# Reshaping a minibinder against YceI, swap by swap

The target is the polyisoprenoid-binding protein YceI from Allokutzneria, possibly just one domain of it. The site lies mostly on β-strands, where hydrophobic side chains sit among charged ones. A 66-residue minibinder lays its second helix across this surface. Every structure and outcome described here is a computational prediction rather than a measurement.

Target sequence: MTAPAIAGYRSGFWTIDQEHSSVLFTARHMAVGKVHGRFRRFVGKVFTGETVEQSAVRAIIDATSLDTGSAKRDRSLASSEFLESETYPTMEFRSSAVHPYDTDFLVDGELAMHGHTRPVRLKLTFNGIIQDPYTGDTRAGFSAHTTIRRREFGLTFDARLPGGGQLVSDQITITLDIEATLDAPEPG

Starting binder: GIDYKELFYLLYRLIKHIIKFIIVLAKQKYNEGNDDRELYVKLANQEFYHEQMIKYLIYKIKKALS

In silico complex, binder last:
Amino acid sequence: MTAPAIAGYRSGFWTIDQEHSSVLFTARHMAVGKVHGRFRRFVGKVFTGETVEQSAVRAIIDATSLDTGSAKRDRSLASSEFLESETYPTMEFRSSAVHPYDTDFLVDGELAMHGHTRPVRLKLTFNGIIQDPYTGDTRAGFSAHTTIRRREFGLTFDARLPGGGQLVSDQITITLDIEATLDAPEPG
Amino acid sequence: GIDYKELFYLLYRLIKHIIKFIIVLAKQKYNEGNDDRELYVKLANQEFYHEQMIKYLIYKIKKALS
């Protein structure tokens, strides 16, 4: 069985549009709640091959752009007790394979974070391709999610919040909403 | 052919090193921005581009020889 048909599929290189994309994470807090956050600065490139399976993605995320909506929490998570974002200011994802899966895709790759590199698999949904009526750019949309275990990245020291106790779950859900524009062909 | 993939991958590594060096020098000379992170991102993007082009060329060569 061939990969599902993708309306308007174009081979080429694409640039992730940070202004219309999001890199979100969610963790359980004290088993009864959730902490939500995002990374506000990131860049990425997508390659779409002759077949979908030949496609690839690389993203670089500014770890210092962490935003959970609480300045106190953001400082704690950026500290030497957790992300150590002064020492490890970038997080990187580099894909190694793309597979059709039902009506979606699986994107295998590696995530480098906090000095550790671990395999990660994204479940990715293609949301469509359009011609942007204002710029003329070809634009594609994707949604993706995965879970990671923060201890696999050396994030084992829990920051204490007022009141003590276990602060953040080991399992972190990552949710991505991505728009990308097709690059102009490179000269030569 | 038995080693086209390895040959082109080795060539990719050499070309990548040369391009990195040239881009750093050119950017320093004409750079309006001051962010080392910006330069790093630009080099990483070039590296990604060349990696995919080499993989694509290897694929096309293998297909033509099959």
């Amino acid at each position: 069985m061939t990969a599902p048909a993708i309306a308007g599929y174009r081979s080429g290189f694409w640039t992730i549009d940070q202004e219309h994309s999001s890199v979100l994470f969610t963790a359980r807090h004290m088993a009864v709640g959730k902490v939500h956050g995002r990374f506000r600065r990131f860049v990425g490139k997508v390659f779409t091959g002759e077949t979908v399976e030949q496609s690839a993605v690389r993203a670089i995320i500014d770890a210092t752009s962490l935003d959970t909506g609480s300045a106190k929490r953001d400082r704690s998570l950026a500290s030497s007790e957790f992300l150590e974002s002064e020492t490890y200011p970038t997080m990187e994802f580099r894909s190694s394979a793309v597979h059709p899966y039902d009506t979606d895709f699986l994107v295998d790759g590696e995530l480098a974070m906090h000095g550790h590199t671990r395999p990660v698999r994204l479940k990715l949904t293609f949301n469509g391709i359009i011609q942007d009526p204002y710029t003329g750019d070809t634009r594609a949309g994707f949604s993706a999610h995965t879970t990671i275990r923060r201890r696999e990245f050396g994030l084992t020291f829990d920051a204490r919040l007022p009141g003590g106790g276990q602060l953040v779950s080991d399992q972190i859900t990552i949710t991505l909403d991505i728009e990308a524009t097709l690059d102009a062909p490179e000269p030569g | 052919g038995i080693d086209y993939k390895e040959l082109f991958y080795l060539l990719y590594r050499l070309i990548k090193h040369i391009i990195k060096f040239i881009i750093v020098l050119a950017k320093q000379k004409y750079n309006e921005g001051n962010d080392d992170r910006e330069l790093y991102v630009k080099l990483a993007n070039q590296e990604f581009y060349h990696e995919q082009m080499i993989k694509y060329l290897i694929y096309k060569i293998k297909k033509a020889l099959s």

Each round applies a few swaps to the baseline, the best design so far, and is judged against it. Swapped residues lie in the binder's second helix unless stated otherwise.

## Round 1

The swaps are Val41 to Ile, Phe48 to Gln and Gln52 to Gly. Val41 rests on target Val43, and Gln52 on target Phe13 and Phe47. Phe48 nestles among target Phe13, Lys45, Val46, Phe47, Ala56, Val57 and Arg58.

The variant ranks far lower and is dropped. No reliable pose emerges, so its contacts cannot be read. Losing a well-packed ring could be responsible, as could placing flexible glycine in a helix.

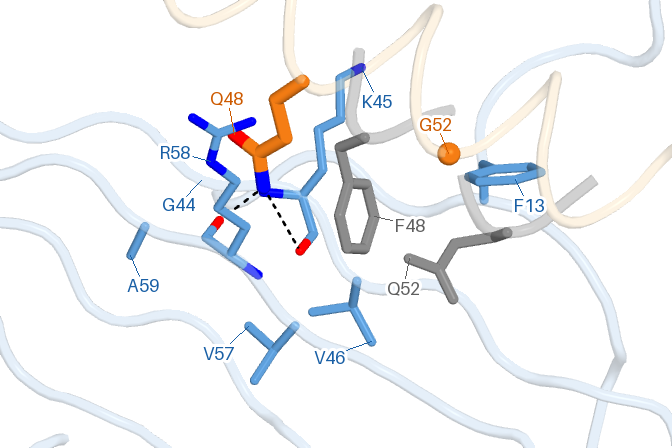
Phe48 to Gln and Gln52 to Gly, with old side chains gray, new ones orange, and target residues including Phe13, Lys45 and Arg58 blue. These views use one predicted model apiece and draw its polar contacts as dashes; a bond that most other predictions lack is treated as absent in the text.

## Round 2

Next come Gln52 to Tyr and Tyr56 to Phe. Gln52 lies against target Phe13 and Phe47, while Tyr56 only grazes target Glu50.

The modelled interface improves, and both swaps enter the baseline. Tyr52 keeps the glutamine's partners and adds target Ala56, while Phe56 settles on target Phe47. Elsewhere, binder Lys27 gains a salt bridge to target Glu92. The two rings probably cover this hydrophobic patch better, though their contributions cannot be separated.

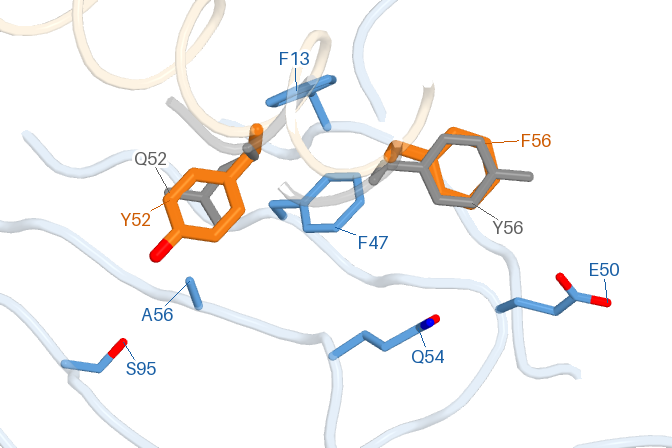
Gln52 to Tyr and Tyr56 to Phe, with target Phe13, Phe47, Glu50 and Ala56.

## Round 3

This round pairs Asn45 to Phe with Tyr49 to His. Asn45 touches only the target's Lys45, and Tyr49 meets its Phe13 and Glu186.

The design ranks higher and becomes the baseline. Phe45 spreads over target Val43, Gly44, Lys45, Arg58, Ala59 and Ile60. His49 retains the tyrosine's partners and adds a hydrogen bond to target Glu186, and binder Phe56 reaches target Gly49. Since target Gly44 has no side chain, it plausibly leaves room for a ring, but the hydrogen bond may also help.

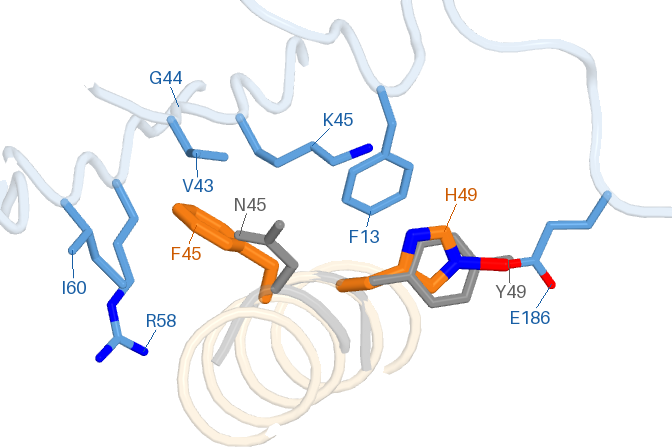
Asn45 to Phe and Tyr49 to His, with target Phe13, Val43, Gly44, Ile60 and Glu186.

## Round 4

Phe45 to Tyr adds a hydroxyl to the ring covering target Gly44 and its neighbors. Tyr52 to Phe removes one from the ring on target Phe13, Phe47 and Ala56.

The modelled interface deteriorates sharply, so the baseline stands. The binder can no longer be placed with confidence, leaving no contacts to explain why. A hydroxyl may be hard to bury at binder position 45, useful at 52, or both.

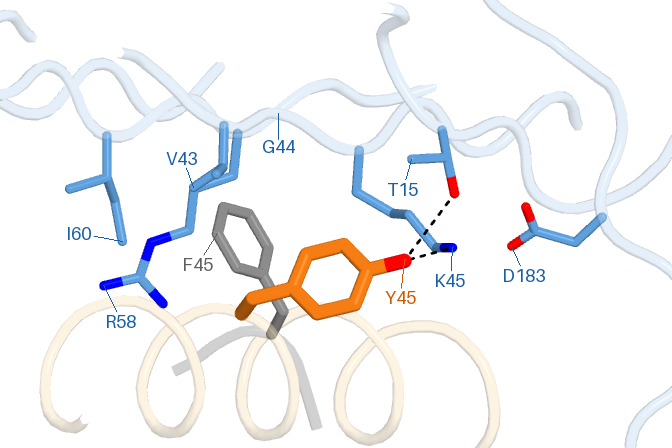
Phe45 to Tyr, with target Val43, Gly44, Lys45, Arg58 and Ile60.

## Round 5

The swaps are Ala44 to Trp, Glu47 to Gln and Lys63 to Arg. Ala44 makes a backbone hydrogen bond with target Arg58. Glu47 forms a salt bridge with that arginine, as Lys63 does with target Glu50.

This design ranks far higher, and all three swaps carry forward. Trp44 lies across target Arg58, Ala59, Ile60, Glu92 and Arg94. Gln47 merely brushes target Arg94, and Arg63 keeps the bridge to target Glu50. Binder Glu51 now pairs with target Arg58 and binder Arg37 meets target Pro89, while some packing elsewhere lapses. The broad indole ring looks like the main gain, since it can rest on the long stems of charged side chains, but this round does not isolate it.

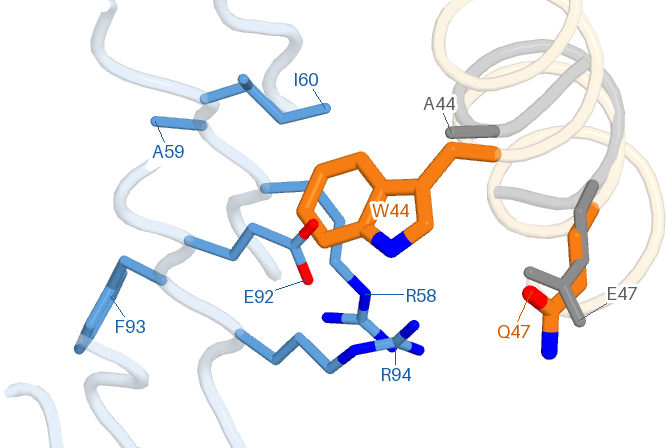
Ala44 to Trp and Glu47 to Gln, with target Arg58, Ile60, Glu92 and Arg94.

## Round 6

Val41 to Tyr comes with Phe48 to Ile. Val41 now sits on target Ile60, and Phe48 still spans the patch from target Phe13 to Arg58.

The result ranks far lower, and neither swap is kept. Tyr41 shifts to target Val43, while Ile48 reaches only target Lys45 and Arg58. Isoleucine is hydrophobic too, but its short, branched shape probably cannot fill in for a flat ring. The bulkier Tyr41 may share the blame.

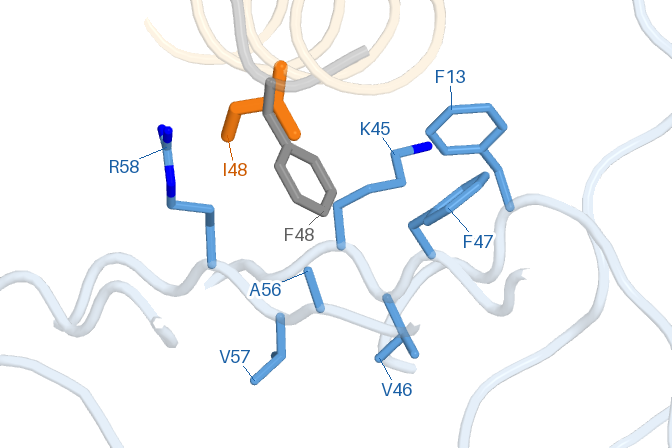
Phe48 to Ile, with target Phe13, Lys45, Phe47, Ala56 and Arg58.

## Round 7

Here the swaps are Val41 to Ala and Met53 to Glu. The valine contacts target Ile60, and the methionine target Phe13.

The modelled interface deteriorates, leaving the baseline in place. Ala41 hardly reaches target Ile60. Glu53 still touches target Phe13 but brings its negative charge near target Glu186. Thinner packing and charge repulsion are both plausible costs.

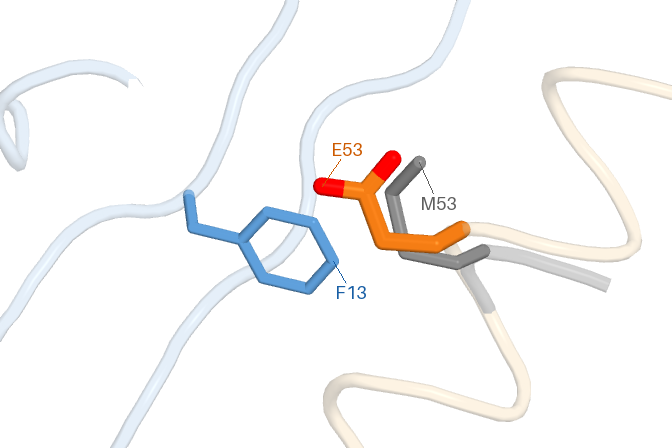
Met53 to Glu, with target Phe13.

## Round 8

Phe21 to Tyr alters a first-helix residue with no lasting target contact. Trp44 to Ala removes the ring lying across target Arg58, Ile60 and their neighbors.

The variant ranks far lower and is set aside. Tyr21 also stays off the target, and Ala44 offers only a backbone hydrogen bond with target Arg58. Binder Glu51 loses its bridge to that arginine, while binder Lys27 and Tyr30 pick up contacts around target Pro89, Thr90 and Glu92. These apparently cannot replace the indole.

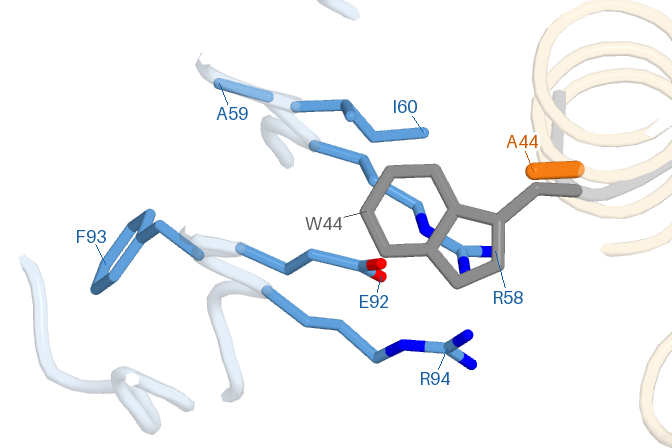
Trp44 to Ala, with target Arg58, Ala59, Ile60, Glu92 and Arg94.

## Round 9

Tyr40 to Phe is combined with Phe45 to His. Tyr40 leans on target Glu92 and hydrogen-bonds to it, while Phe45 covers target Val43, Gly44, Lys45, Arg58 and Ile60.

The modelled interface deteriorates severely, and the baseline holds. There is no trustworthy pose to inspect. Phe40 lacks the hydroxyl for that hydrogen bond, and histidine may be too polar for the surface around target Val43 and Ile60.

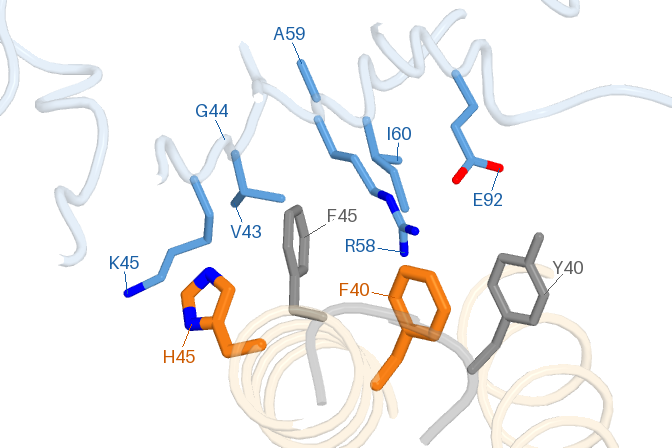
Phe45 to His and Tyr40 to Phe, with target Val43, Gly44, Ile60 and Glu92.

## Round 10

The swaps are Lys20 to Met, in the first helix, and Trp44 to Ala. Lys20 has no regular partner on the target, whereas Trp44 covers the patch around target Arg58 and Glu92.

Ranking far lower, this variant is discarded. Met20 finds no partner either, Ala44 makes just the backbone hydrogen bond with target Arg58, and binder Glu51 again loses its salt bridge. The resemblance to round 8 points toward the shared tryptophan loss.

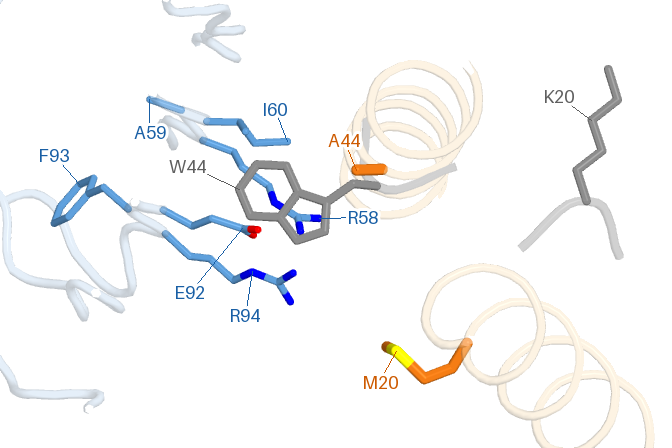
Trp44 to Ala and Lys20 to Met, with target Arg58, Ile60, Glu92 and Arg94.

## Round 11

Phe45 to Gln replaces the ring stretching from target Val43 to Ile60. Arg63 to Asp reverses the charge paired with target Glu50.

The design ranks lower and is not kept. Gln45 touches only target Lys45, as the original asparagine did, and Asp63 makes no consistent contact. Reduced packing and the lost salt bridge could each contribute.

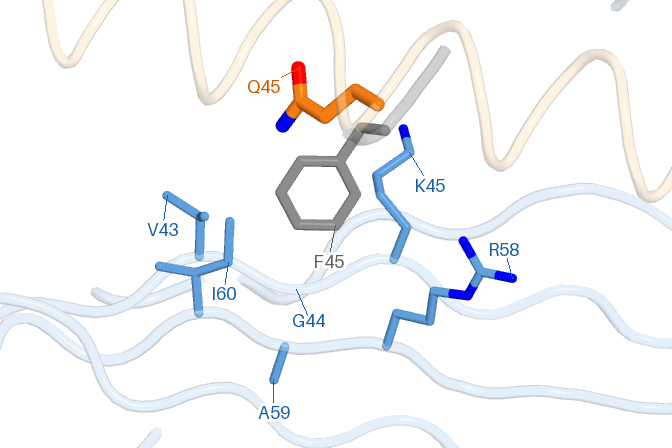
Phe45 to Gln, with target Val43, Gly44, Lys45 and Ile60.

## Round 12

This round combines Val41 to Ile, Trp44 to Ala and Gln47 to Glu. Val41 touches target Ile60, Trp44 spans target Arg58 through Ile60 plus Glu92 and Arg94, and Gln47 skims target Arg94.

The modelled interface deteriorates greatly, so the baseline is unchanged. Ile41 moves onto target Val43, and Ala44 has only its backbone hydrogen bond. Glu47 forms salt bridges with target Arg58 and Arg94, while binder Glu51 loses its own. Charge pairing seems unable to make up for the missing ring.

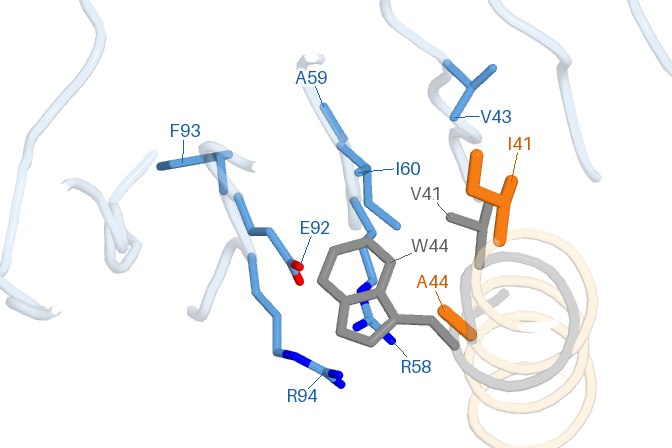
Trp44 to Ala and Val41 to Ile, with target Val43, Arg58, Ile60 and Arg94.

## Round 13

Gln47 to Phe accompanies Tyr52 to Phe. Gln47 is in glancing contact with target Arg94, and Tyr52 rests on target Phe13, Phe47 and Ala56.

The pair ranks far lower and is rejected. The binder adopts a different pose, with its Phe52 on target Val43, Ile60 and Thr90 and its Phe47 lacking a stable partner. Together with round 4, this suggests that the Tyr52 hydroxyl helps position the helix, although neither round removes it alone.

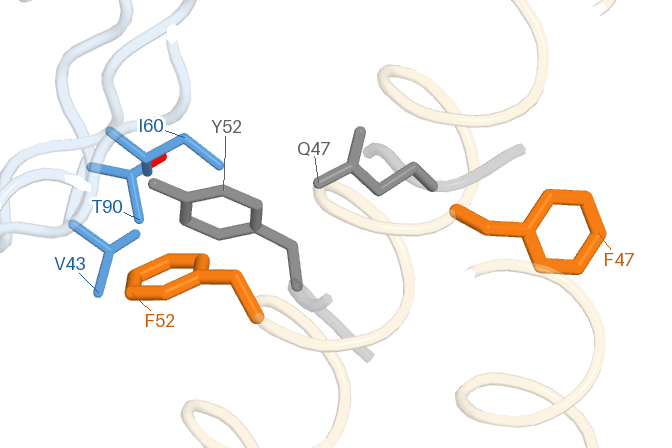
Tyr52 to Phe and Gln47 to Phe, with the old binder laid onto the new pose beside target Val43, Ile60 and Thr90.

## Round 14

The swaps are Lys20 to Met, Val41 to Ile and Gln47 to Glu. First-helix Lys20 has no lasting contact, Val41 meets target Ile60, and Gln47 just reaches target Arg94.

The ranking is essentially unchanged, and the baseline stays. Met20 remains unengaged, Ile41 keeps target Ile60, and Glu47 bridges to target Arg58 and Arg94. Such bridges may add little because water competes for the charges. These swaps accompany Trp44 to Ala in rounds 10 and 12, so their neutrality here strongly implicates the tryptophan loss.

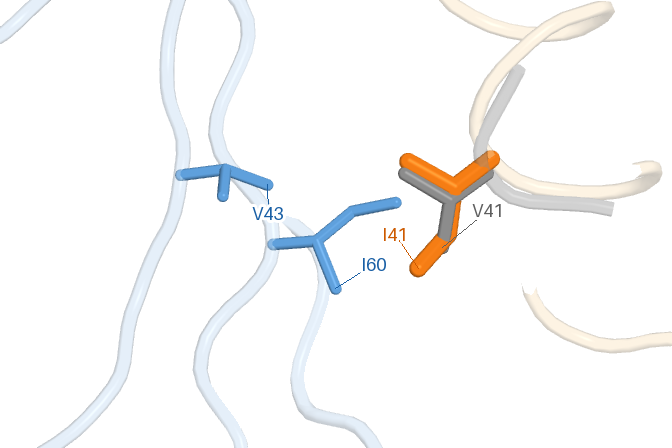
Val41 to Ile, with target Val43 and Ile60.

## Round 15

Arg37 to Lys, Phe48 to Met and Lys60 to Gln are made together. Arg37 lies on target Pro89, Phe48 occupies the patch around target Phe13 and Val57, and Lys60 grazes target Glu50.

The modelled interface deteriorates steeply, and none is retained. In an altered pose, Lys37 pairs with target Glu50, Gln60 has no steady partner, and Met48 takes the surface that binder Phe45 covers in the baseline. Flexible methionine may anchor the helix less well than a ring, though the other swaps could contribute.

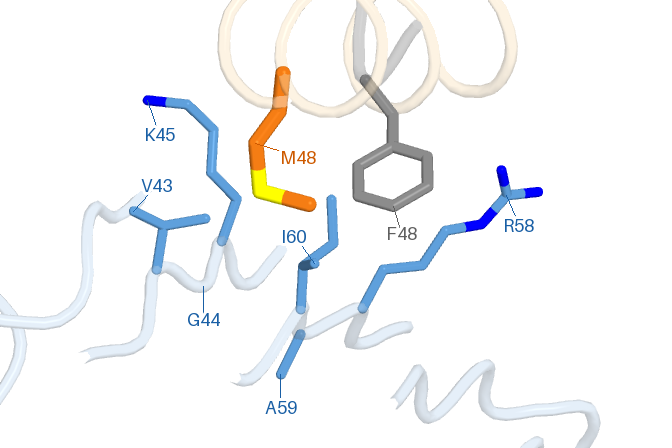
Phe48 to Met, with the old binder laid onto the new pose beside target Val43, Lys45, Arg58 and Ile60.

## Round 16

The swaps are Phe48 to Ile, Tyr59 to Phe and Arg63 to Thr. Phe48 sits between target Phe13 and Arg58, Tyr59 rests on target Glu50 and Gln54, and Arg63 pairs with that same glutamate.

The variant ranks far lower, and the baseline survives. The pose changes, with Ile48 landing around target Val43, Gly44 and Ile60, while Phe59 and Thr63 lose steady contact. Removing both the central ring and the outlying salt bridge plausibly frees the helix to settle elsewhere.

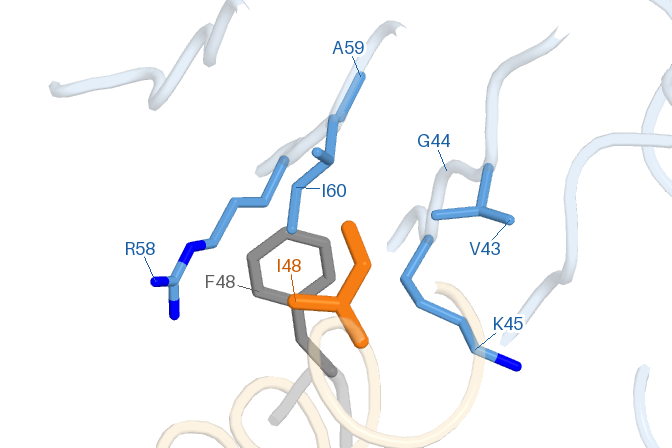
Phe48 to Ile, with the old binder laid onto the new pose beside target Val43, Gly44, Arg58 and Ile60.

## The best design

The round 5 design is the best overall and ranks far higher than the start. It carries Ala44 to Trp, Asn45 to Phe, Glu47 to Gln, Tyr49 to His, Gln52 to Tyr, Tyr56 to Phe and Lys63 to Arg, and its interface is predicted with confidence.

Final binder: GIDYKELFYLLYRLIKHIIKFIIVLAKQKYNEGNDDRELYVKLWFQQFHHEYMIKFLIYKIKRALS

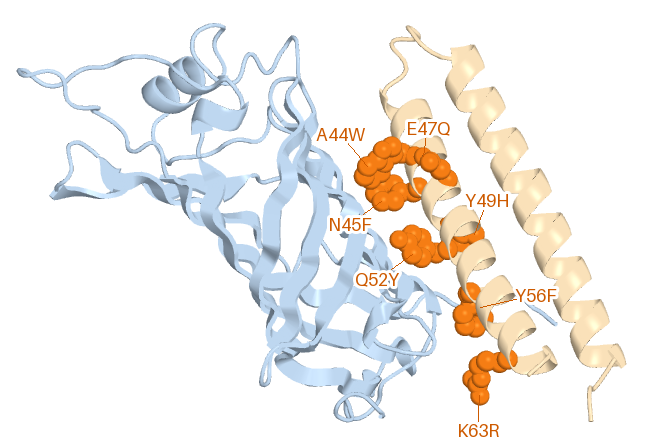
The whole final complex, with the target pale blue, the binder pale orange, and side chains that differ from the start as orange spheres.

## What this target wants

The predictions favor a stripe of aromatic side chains along one helix face. The best-supported is binder Trp44, lying across target Arg58, Ile60, Glu92 and Arg94. Beside it, they favor binder Phe45 over target Gly44, binder Phe48 between target Phe13 and Arg58, and binder Tyr52 and Phe56 against target Phe47. The evidence for these comes from combined swaps.

Polar contacts border the stripe in the favored model: binder Tyr40 with target Glu92, binder Glu51 with target Arg58, and binder Arg63 with target Glu50. Binder position 41 appears to accept valine or isoleucine, and 47 glutamine or glutamate.

The predictions disfavor designs that shrink binder Trp44, replace the ring at 48, put a more polar residue at 45, or drop the hydroxyl at 52. They also disfavor designs with an acid at binder position 53 or 63, where the target presents glutamates of its own.